# Editing a minibinder against a DUF1857 family protein

The target is a DUF1857 family protein from Gammaproteobacteria.

Target sequence: MQFEHLVQVNDRTLVDLPVLDRLQLWEGLVCRAREPQYFVVGLERFEILVDDGDRLHRRLYLPGLVVEDEVVLKAPDSAHYSIKPSAEVAGGSLDMTIEEPEPGSLFVRFAYCTRYLQPLGDELPYDAFVKQAYIAMDVETIATIRDRFGASAASGS

Starting binder sequence: QILDFSFLYDFFMSQNNEDFKKVVQAIKDIIENAEDSPEIREKLEDLIDELYELMVKEYAPDGDEEKLKKIKPLKFHFRQYFFAVFRREQRLRR

Predicted structure:
Amino acid sequence: MQFEHLVQVNDRTLVDLPVLDRLQLWEGLVCRAREPQYFVVGLERFEILVDDGDRLHRRLYLPGLVVEDEVVLKAPDSAHYSIKPSAEVAGGSLDMTIEEPEPGSLFVRFAYCTRYLQPLGDELPYDAFVKQAYIAMDVETIATIRDRFGASAASGS
Amino acid sequence: QILDFSFLYDFFMSQNNEDFKKVVQAIKDIIENAEDSPEIREKLEDLIDELYELMVKEYAPDGDEEKLKKIKPLKFHFRQYFFAVFRREQRLRR
Repeated sequence: MQFEHLVQVNDRTLVDLPVLDRLQLWEGLVCRAREPQYFVVGLERFEILVDDGDRLHRRLYLPGLVVEDEVVLKAPDSAHYSIKPSAEVAGGSLDMTIEEPEPGSLFVRFAYCTRYLQPLGDELPYDAFVKQAYIAMDVETIATIRDRFGASAASGS
Repeated sequence: QILDFSFLYDFFMSQNNEDFKKVVQAIKDIIENAEDSPEIREKLEDLIDELYELMVKEYAPDGDEEKLKKIKPLKFHFRQYFFAVFRREQRLRR
């Protein structure tokens, strides 16, 4: 399964929505990589196995599942996640890219490449539901970043 | 505010509709009406686990390992989806 989802970060038609600058948004994406407990629901614990500043090897402990990934951070532009294949997980990737077509007009493009250990038949619309879950997660990621980083910037004086 | 979970009902139409309907409706009631709390988050998690177990009973009743492998990731996706929607509804009420 491959798809992309573009999320608008700033929307000035929403009066109470915190406005982020690019560095605040980038700090939020870094926070998602380094402190996944604020973003991944049901995360029981995690370990940063390797950290050389721009590359992380992580182990995430989820209910009944352990996932290892590598995160490559290219400040202040993008975060790339690669899930390590295992007996229980086929692997996949996620790119989060900041797009700024005009100053202060910030978006994040989420690009997924996900595989399954065994192909699903037509009996279950898995791809449709999984896509809806990822779309909801992307919107929630940006909302979490606004909550954690936008309020500090808005009240800075 | 009315949440549209119609795609879930289409997904589960061939299964025990009454049990699925009850669990999905209970999840919907929490998302629409409950205030966030540790107790409510635990209840939501329990309902998501119940939804997954109902799917296991209908899709892999004989414990077929190949079928179980196909649906194993759905528990994670259910959890992420329903909690994301719950948190969004909490923000909209403020």

Every structure and every effect on binding described here is a computational prediction, not a measurement.

## Step 1: Phe78Leu

The predicted effect of Phe78Leu on binding is neutral. Phe78, in the binder's fourth helix, rests against target Phe129, whereas the smaller leucine has no steady partner. Binder Phe12 and Met55 now reach Phe129, which may make up for the loss. The starting design remains the incumbent, the best design so far.

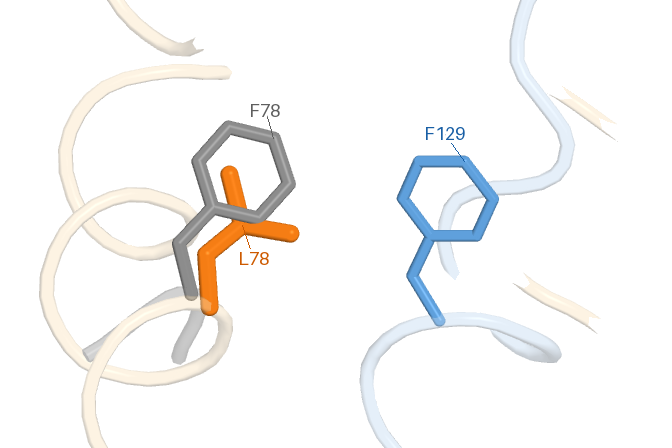
Phe78Leu beside target Phe129, with the old side chain in gray, the new one in orange and the target in blue. Dashes in these pictures mark polar contacts in a single prediction; the text follows the consensus of the predictions, so the two can differ.

## Step 2: Lys70Ala

In the Lys70Ala variant, predicted recognition of the target is better. Lys70, in helix 4, lies against target Gln118 and Leu120 and makes a backbone hydrogen bond to target Tyr126. Alanine keeps only the hydrogen bond. Lost contacts do not explain a gain, but a positive charge may be unwelcome beside this partly nonpolar patch. The variant becomes the incumbent.

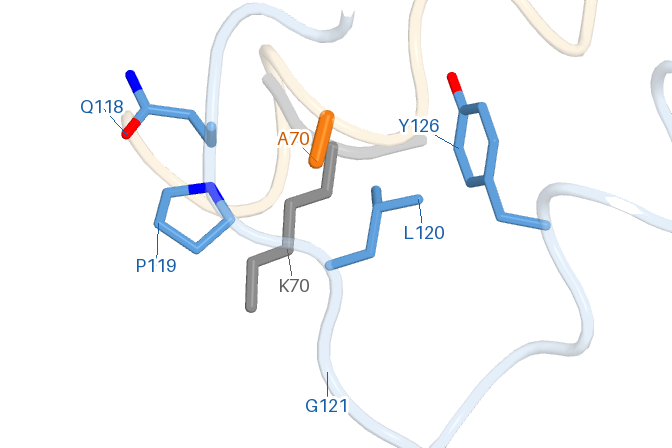
Lys70Ala with target Gln118, Leu120 and Tyr126.

## Step 3: Gln80Leu

Gln80Leu, compared with the incumbent, is predicted to reduce affinity. From helix 4, Gln80 hydrogen-bonds to the backbone of target Val41 and nestles against that residue and Met137. Leucine touches target Ala133 and Met137 but has no amide to make the bond, a likely cause of the decline. Binder Phe76 also parts from target Met137, and binder Arg79 from target Val41. Glutamine stays.

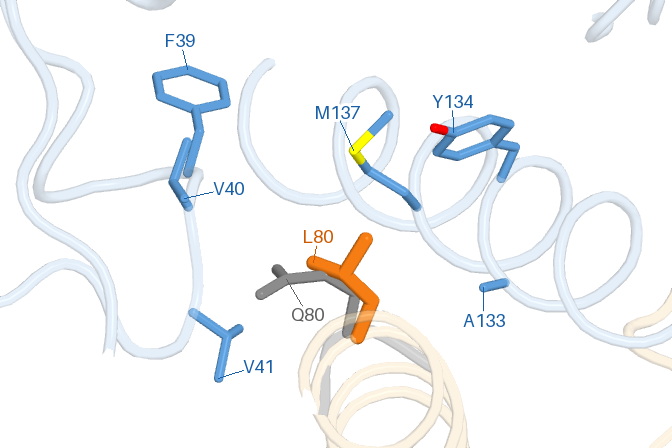
Gln80Leu with target Val41, Ala133 and Met137.

## Step 4: His77Leu

His77Leu is modelled as neutral for binding. His77, in helix 4, sits on Val130, Ala133 and Tyr134 of a target helix. Leucine gives up Tyr134 but still covers Val130 and Ala133, suggesting that nonpolar contact matters more here than histidine's polar atoms. The edit is not kept.

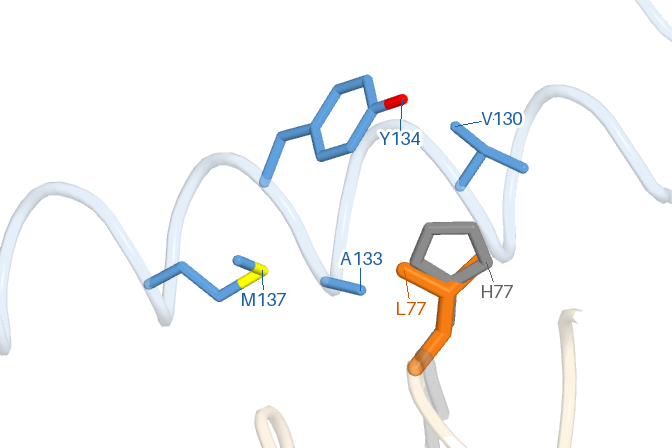
His77Leu with target Val130, Ala133 and Tyr134.

## Step 5: Tyr59Gln

The computed effect of Tyr59Gln on binding is neutral. Tyr59, in helix 3, leans on target Glu123 and Leu124, while glutamine instead hydrogen-bonds to target Tyr126. Other contacts shift too: binder Phe7 leaves target Pro125 and Ala128, and binder Phe11 picks up Ala128. Gains and losses appear to cancel, and the incumbent stands.

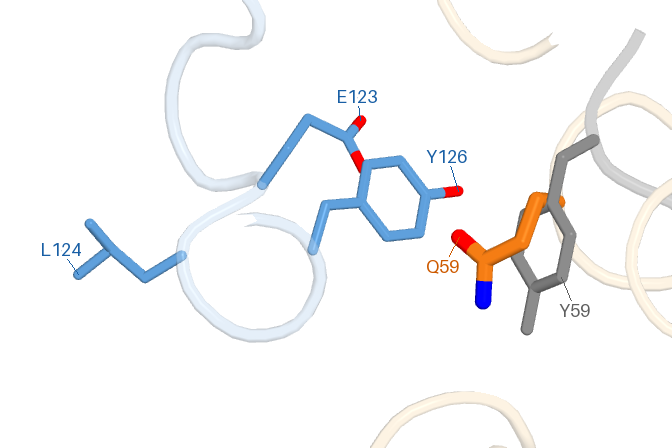
Tyr59Gln with target Glu123, Leu124 and Tyr126.

## Step 6: Glu66Asp

With Glu66Asp, recognition of the target is expected to stay intact. This helix 4 residue meets target Gln118 both before and after the edit. Aspartate carries the same charge on a shorter side chain, so the extra reach seems unnecessary. Glu66 is retained.

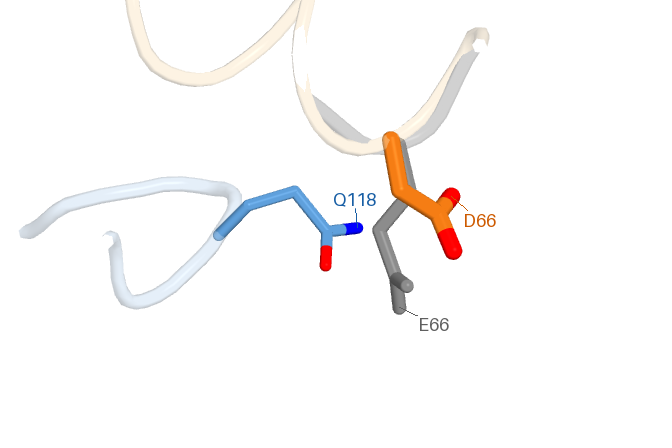
Glu66Asp beside target Gln118.

## Step 7: Phe11Met

Phe11Met is predicted to preserve the incumbent's affinity. Phe11, in helix 1, covers target Leu124, Pro125 and Phe129. Methionine keeps Phe129 and trades the others for Tyr126, while binder Phe7 and Leu8 lose some of their contacts. A flexible nonpolar chain can apparently stand in for the ring, but the edit is not carried forward.

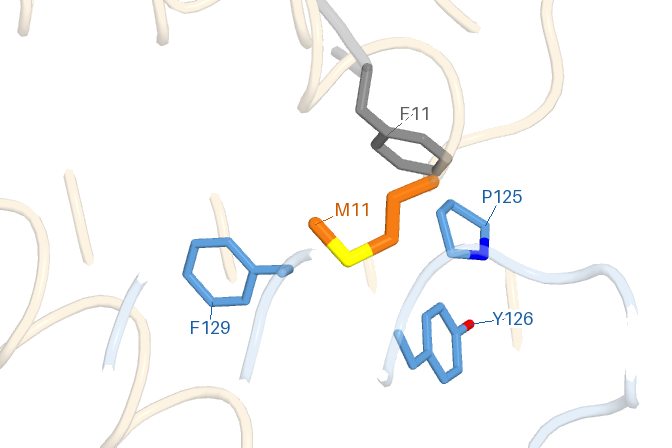
Phe11Met with target Pro125, Tyr126 and Phe129, the old binder superimposed on the new pose.

## Step 8: Lys72Thr

Lys72Thr is neutral for predicted binding. Lys72, in helix 4, forms a salt bridge with target Glu88, and threonine makes no lasting contact in its place. Ion pairs often barely repay the cost of shedding water, which may be why this one is dispensable. The incumbent is unchanged.

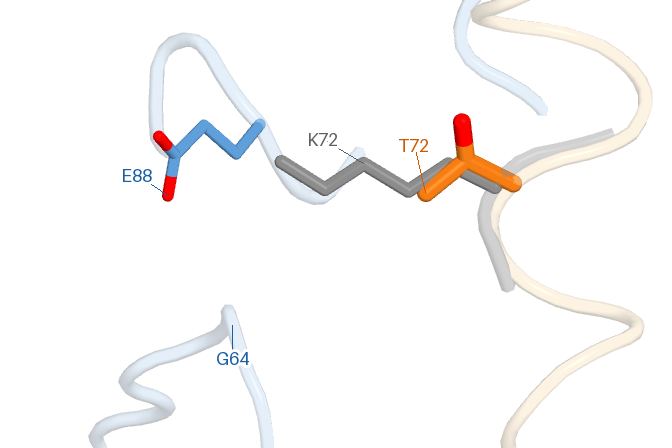
Lys72Thr with target Gly64 and Glu88.

## Step 9: Arg88Gln

The predicted effect of Arg88Gln on binding is positive. Arg88, in helix 4, only grazes target Glu140, and glutamine has no stable partner. The benefit may be indirect, since binder Leu3 gains contact with target Val139, and binder Lys69 with target Gln118. Arg88Gln joins Lys70Ala in the incumbent.

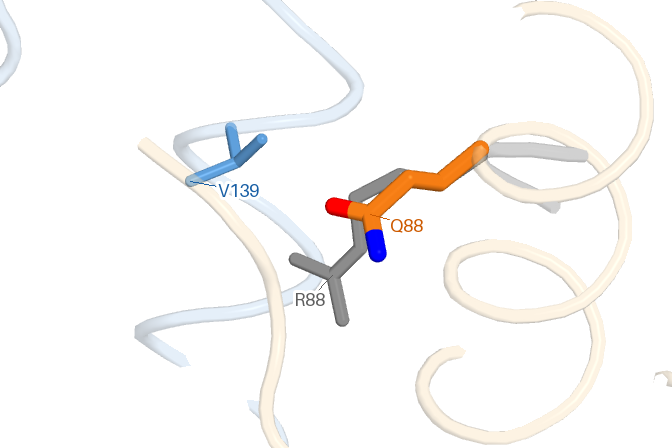
Arg88Gln with target Val139.

## Step 10: Leu74Pro

In the Leu74Pro variant, modelled recognition of the target is far poorer. Leu74 fits against the rings of target Tyr126 and Phe129, while proline merely brushes Tyr126. Proline also lacks the backbone NH that helical hydrogen bonding needs, so it may distort helix 4 as well as remove hydrophobic contact. Binder Leu8 loses target Gln132, and binder Lys69 loses target Gln118. The edit is dropped.

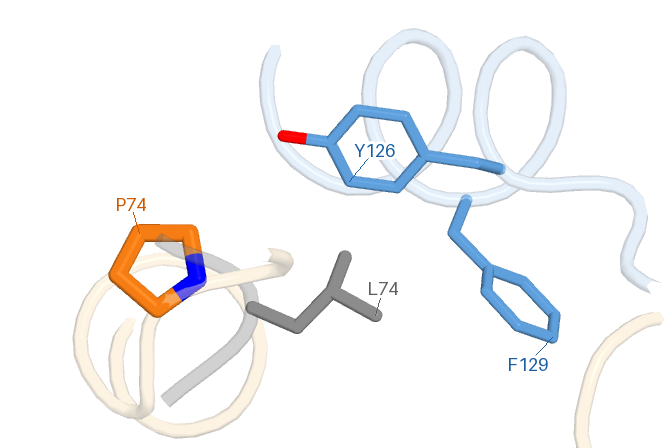
Leu74Pro with target Tyr126 and Phe129.

## Step 11: Leu3Ile

Relative to the incumbent, Leu3Ile is expected to preserve affinity. Leu3, in the binder's N-terminal loop, touches target Ile135, Ala136 and Val139. Isoleucine, equally large but branched closer to the backbone, keeps Ala136 and Val139, which seems enough for this nonpolar patch. Leucine stays.

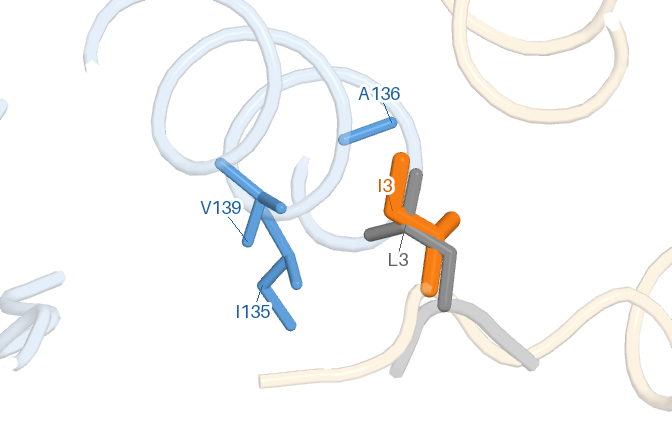
Leu3Ile with target Ile135, Ala136 and Val139.

## Step 12: Gln80Lys

Gln80Lys is computed to be unfavorable for binding. The hydrogen bond to the backbone of target Val41 disappears, and lysine only skims target Ala133, Ala136 and Met137. Binder Phe76, Arg79 and Tyr81 lose target Met137, Val41 and Ala133, respectively. Since leucine and lysine both fall short, the site probably depends on glutamine's neutral amide and its reach. Gln80 is kept.

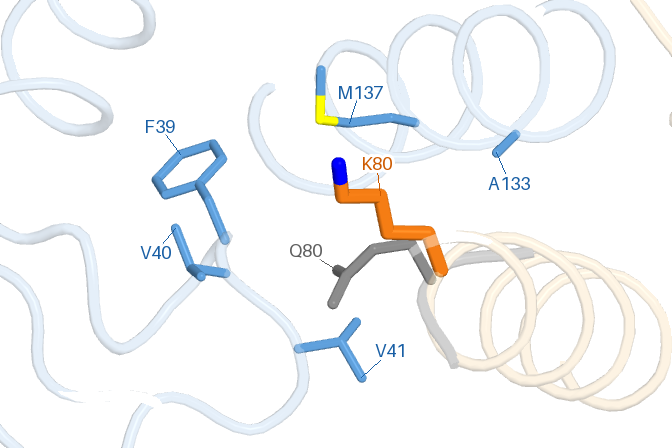
Gln80Lys with target Val41, Ala133 and Met137.

## Step 13: Ala70Met

The modelled effect of Ala70Met on binding is neutral. Where alanine offers a backbone hydrogen bond to target Tyr126, methionine lies against target Leu120 and Tyr126. A long side chain is therefore tolerated, hinting that lysine's drawback here is its charge more than its size. Ala70 remains in the incumbent.

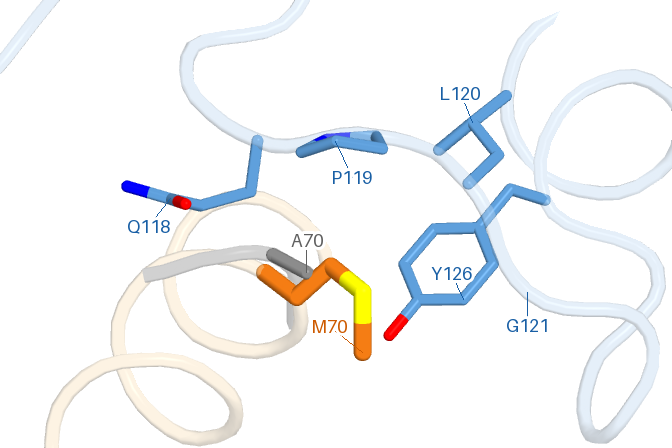
Ala70Met with target Gln118, Leu120 and Tyr126.

## Step 14: Tyr59Phe

In the Tyr59Phe variant, predicted recognition is intact. Phenylalanine meets target Glu123 and Leu124 just as tyrosine does, so the hydroxyl appears to add little at this helix 3 position. The edit is set aside.

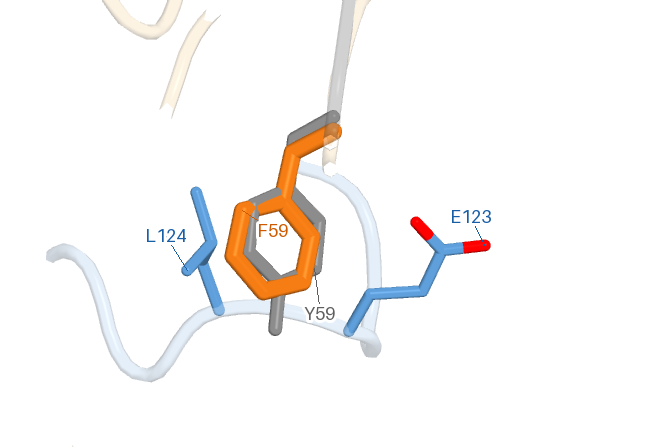
Tyr59Phe with target Glu123 and Leu124.

## Step 15: Pro73Ile

Pro73Ile, compared with the incumbent, is predicted to enhance affinity. Pro73 hardly reaches target Tyr126, whereas isoleucine settles against Leu65 on a target strand. Binder Lys67 gains target Pro119 and Leu120, and binder Lys69 exchanges target Gln118 for a hydrogen bond to the backbone of target Ala87, though binder Leu8 and Met55 lose some contact. New hydrophobic contact and a more regular helix 4 could both contribute. The edit is carried forward.

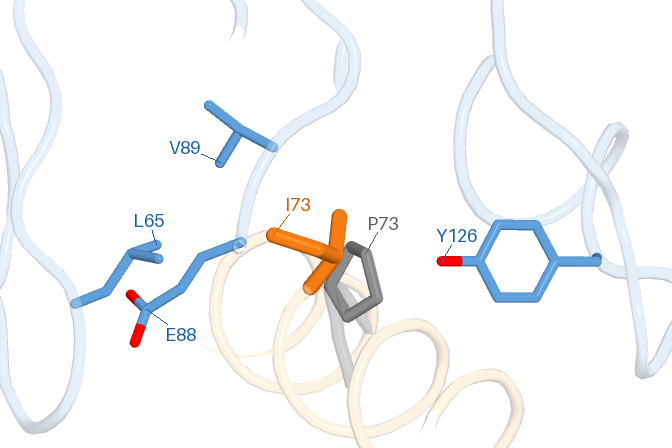
Pro73Ile with target Leu65, Glu88, Val89 and Tyr126.

## Step 16: Arg87Tyr

Arg87Tyr is expected to be neutral for binding. Arg87, in helix 4, lies along target Glu140 and forms a salt bridge with it. Tyrosine keeps the contact without the charge, suggesting that this ion pair is not essential. Arginine stays.

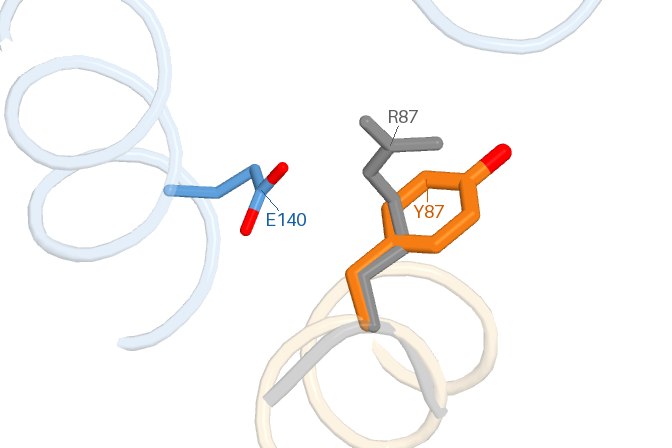
Arg87Tyr beside target Glu140.

## Step 17: His77Phe

The predicted effect of His77Phe on binding is neutral. Phenylalanine retains histidine's contacts with target Val130, Ala133 and Tyr134 and adds Met137. Taken with His77Leu, this suggests a site that accepts various bulky side chains without rewarding extra coverage. The incumbent holds.

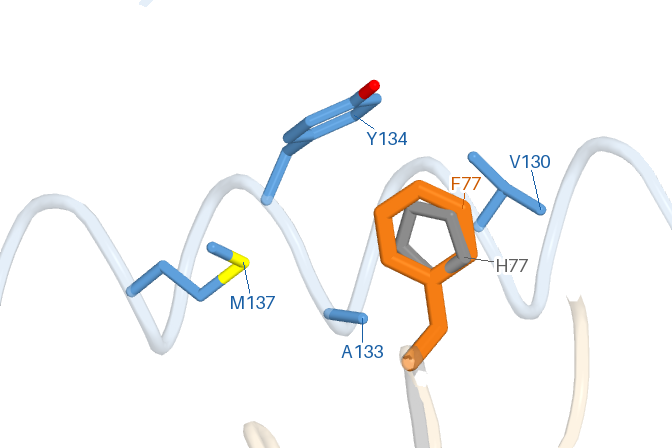
His77Phe with target Val130, Ala133, Tyr134 and Met137.

## The final design: Lys70Ala, Pro73Ile and Arg88Gln

The best design overall carries these three edits, all in helix 4. It is predicted to bind far better than the start, and its interface is modelled with confidence.

Final binder sequence: QILDFSFLYDFFMSQNNEDFKKVVQAIKDIIENAEDSPEIREKLEDLIDELYELMVKEYAPDGDEEKLKAIKILKFHFRQYFFAVFRQEQRLRR

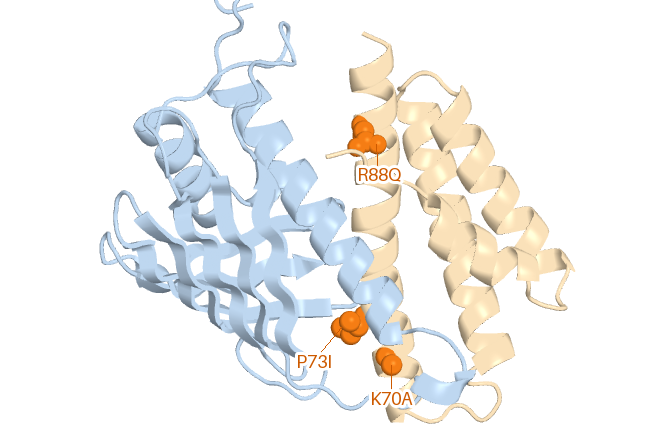
The final complex, with the target in pale blue, the binder in pale orange and the side chains from Lys70Ala, Pro73Ile and Arg88Gln as orange spheres.

## What this target wants from a binder

The predictions favor a binder helix laid along the largely nonpolar target surface from Tyr126 to Met137. The clearest preference is for glutamine at binder position 80, where it bonds to the backbone of target Val41. Aliphatic side chains suit binder position 73, against target Leu65, and position 74, against target Tyr126 and Phe129, although each is compared only with proline. Alanine or methionine is favored over lysine at binder position 70, and glutamine over arginine at 88.

In the model, binder Phe7, Leu8, Phe11 and Phe78 cluster around target Phe129. Binder Phe76, Tyr81 and Phe83 extend the nonpolar contact, and binder Arg91 pairs with target Glu140 and Asp147, though no edit tests these four residues. Binder positions 3, 11, 59, 77 and 78 accept other nonpolar side chains, and the salt bridges from 72 and 87 can each be given up at no predicted cost.

The predictions argue against proline at binder positions 73 and 74, lysine at 70, arginine at 88, and replacements for Gln80 that sacrifice its hydrogen bond to the target's backbone.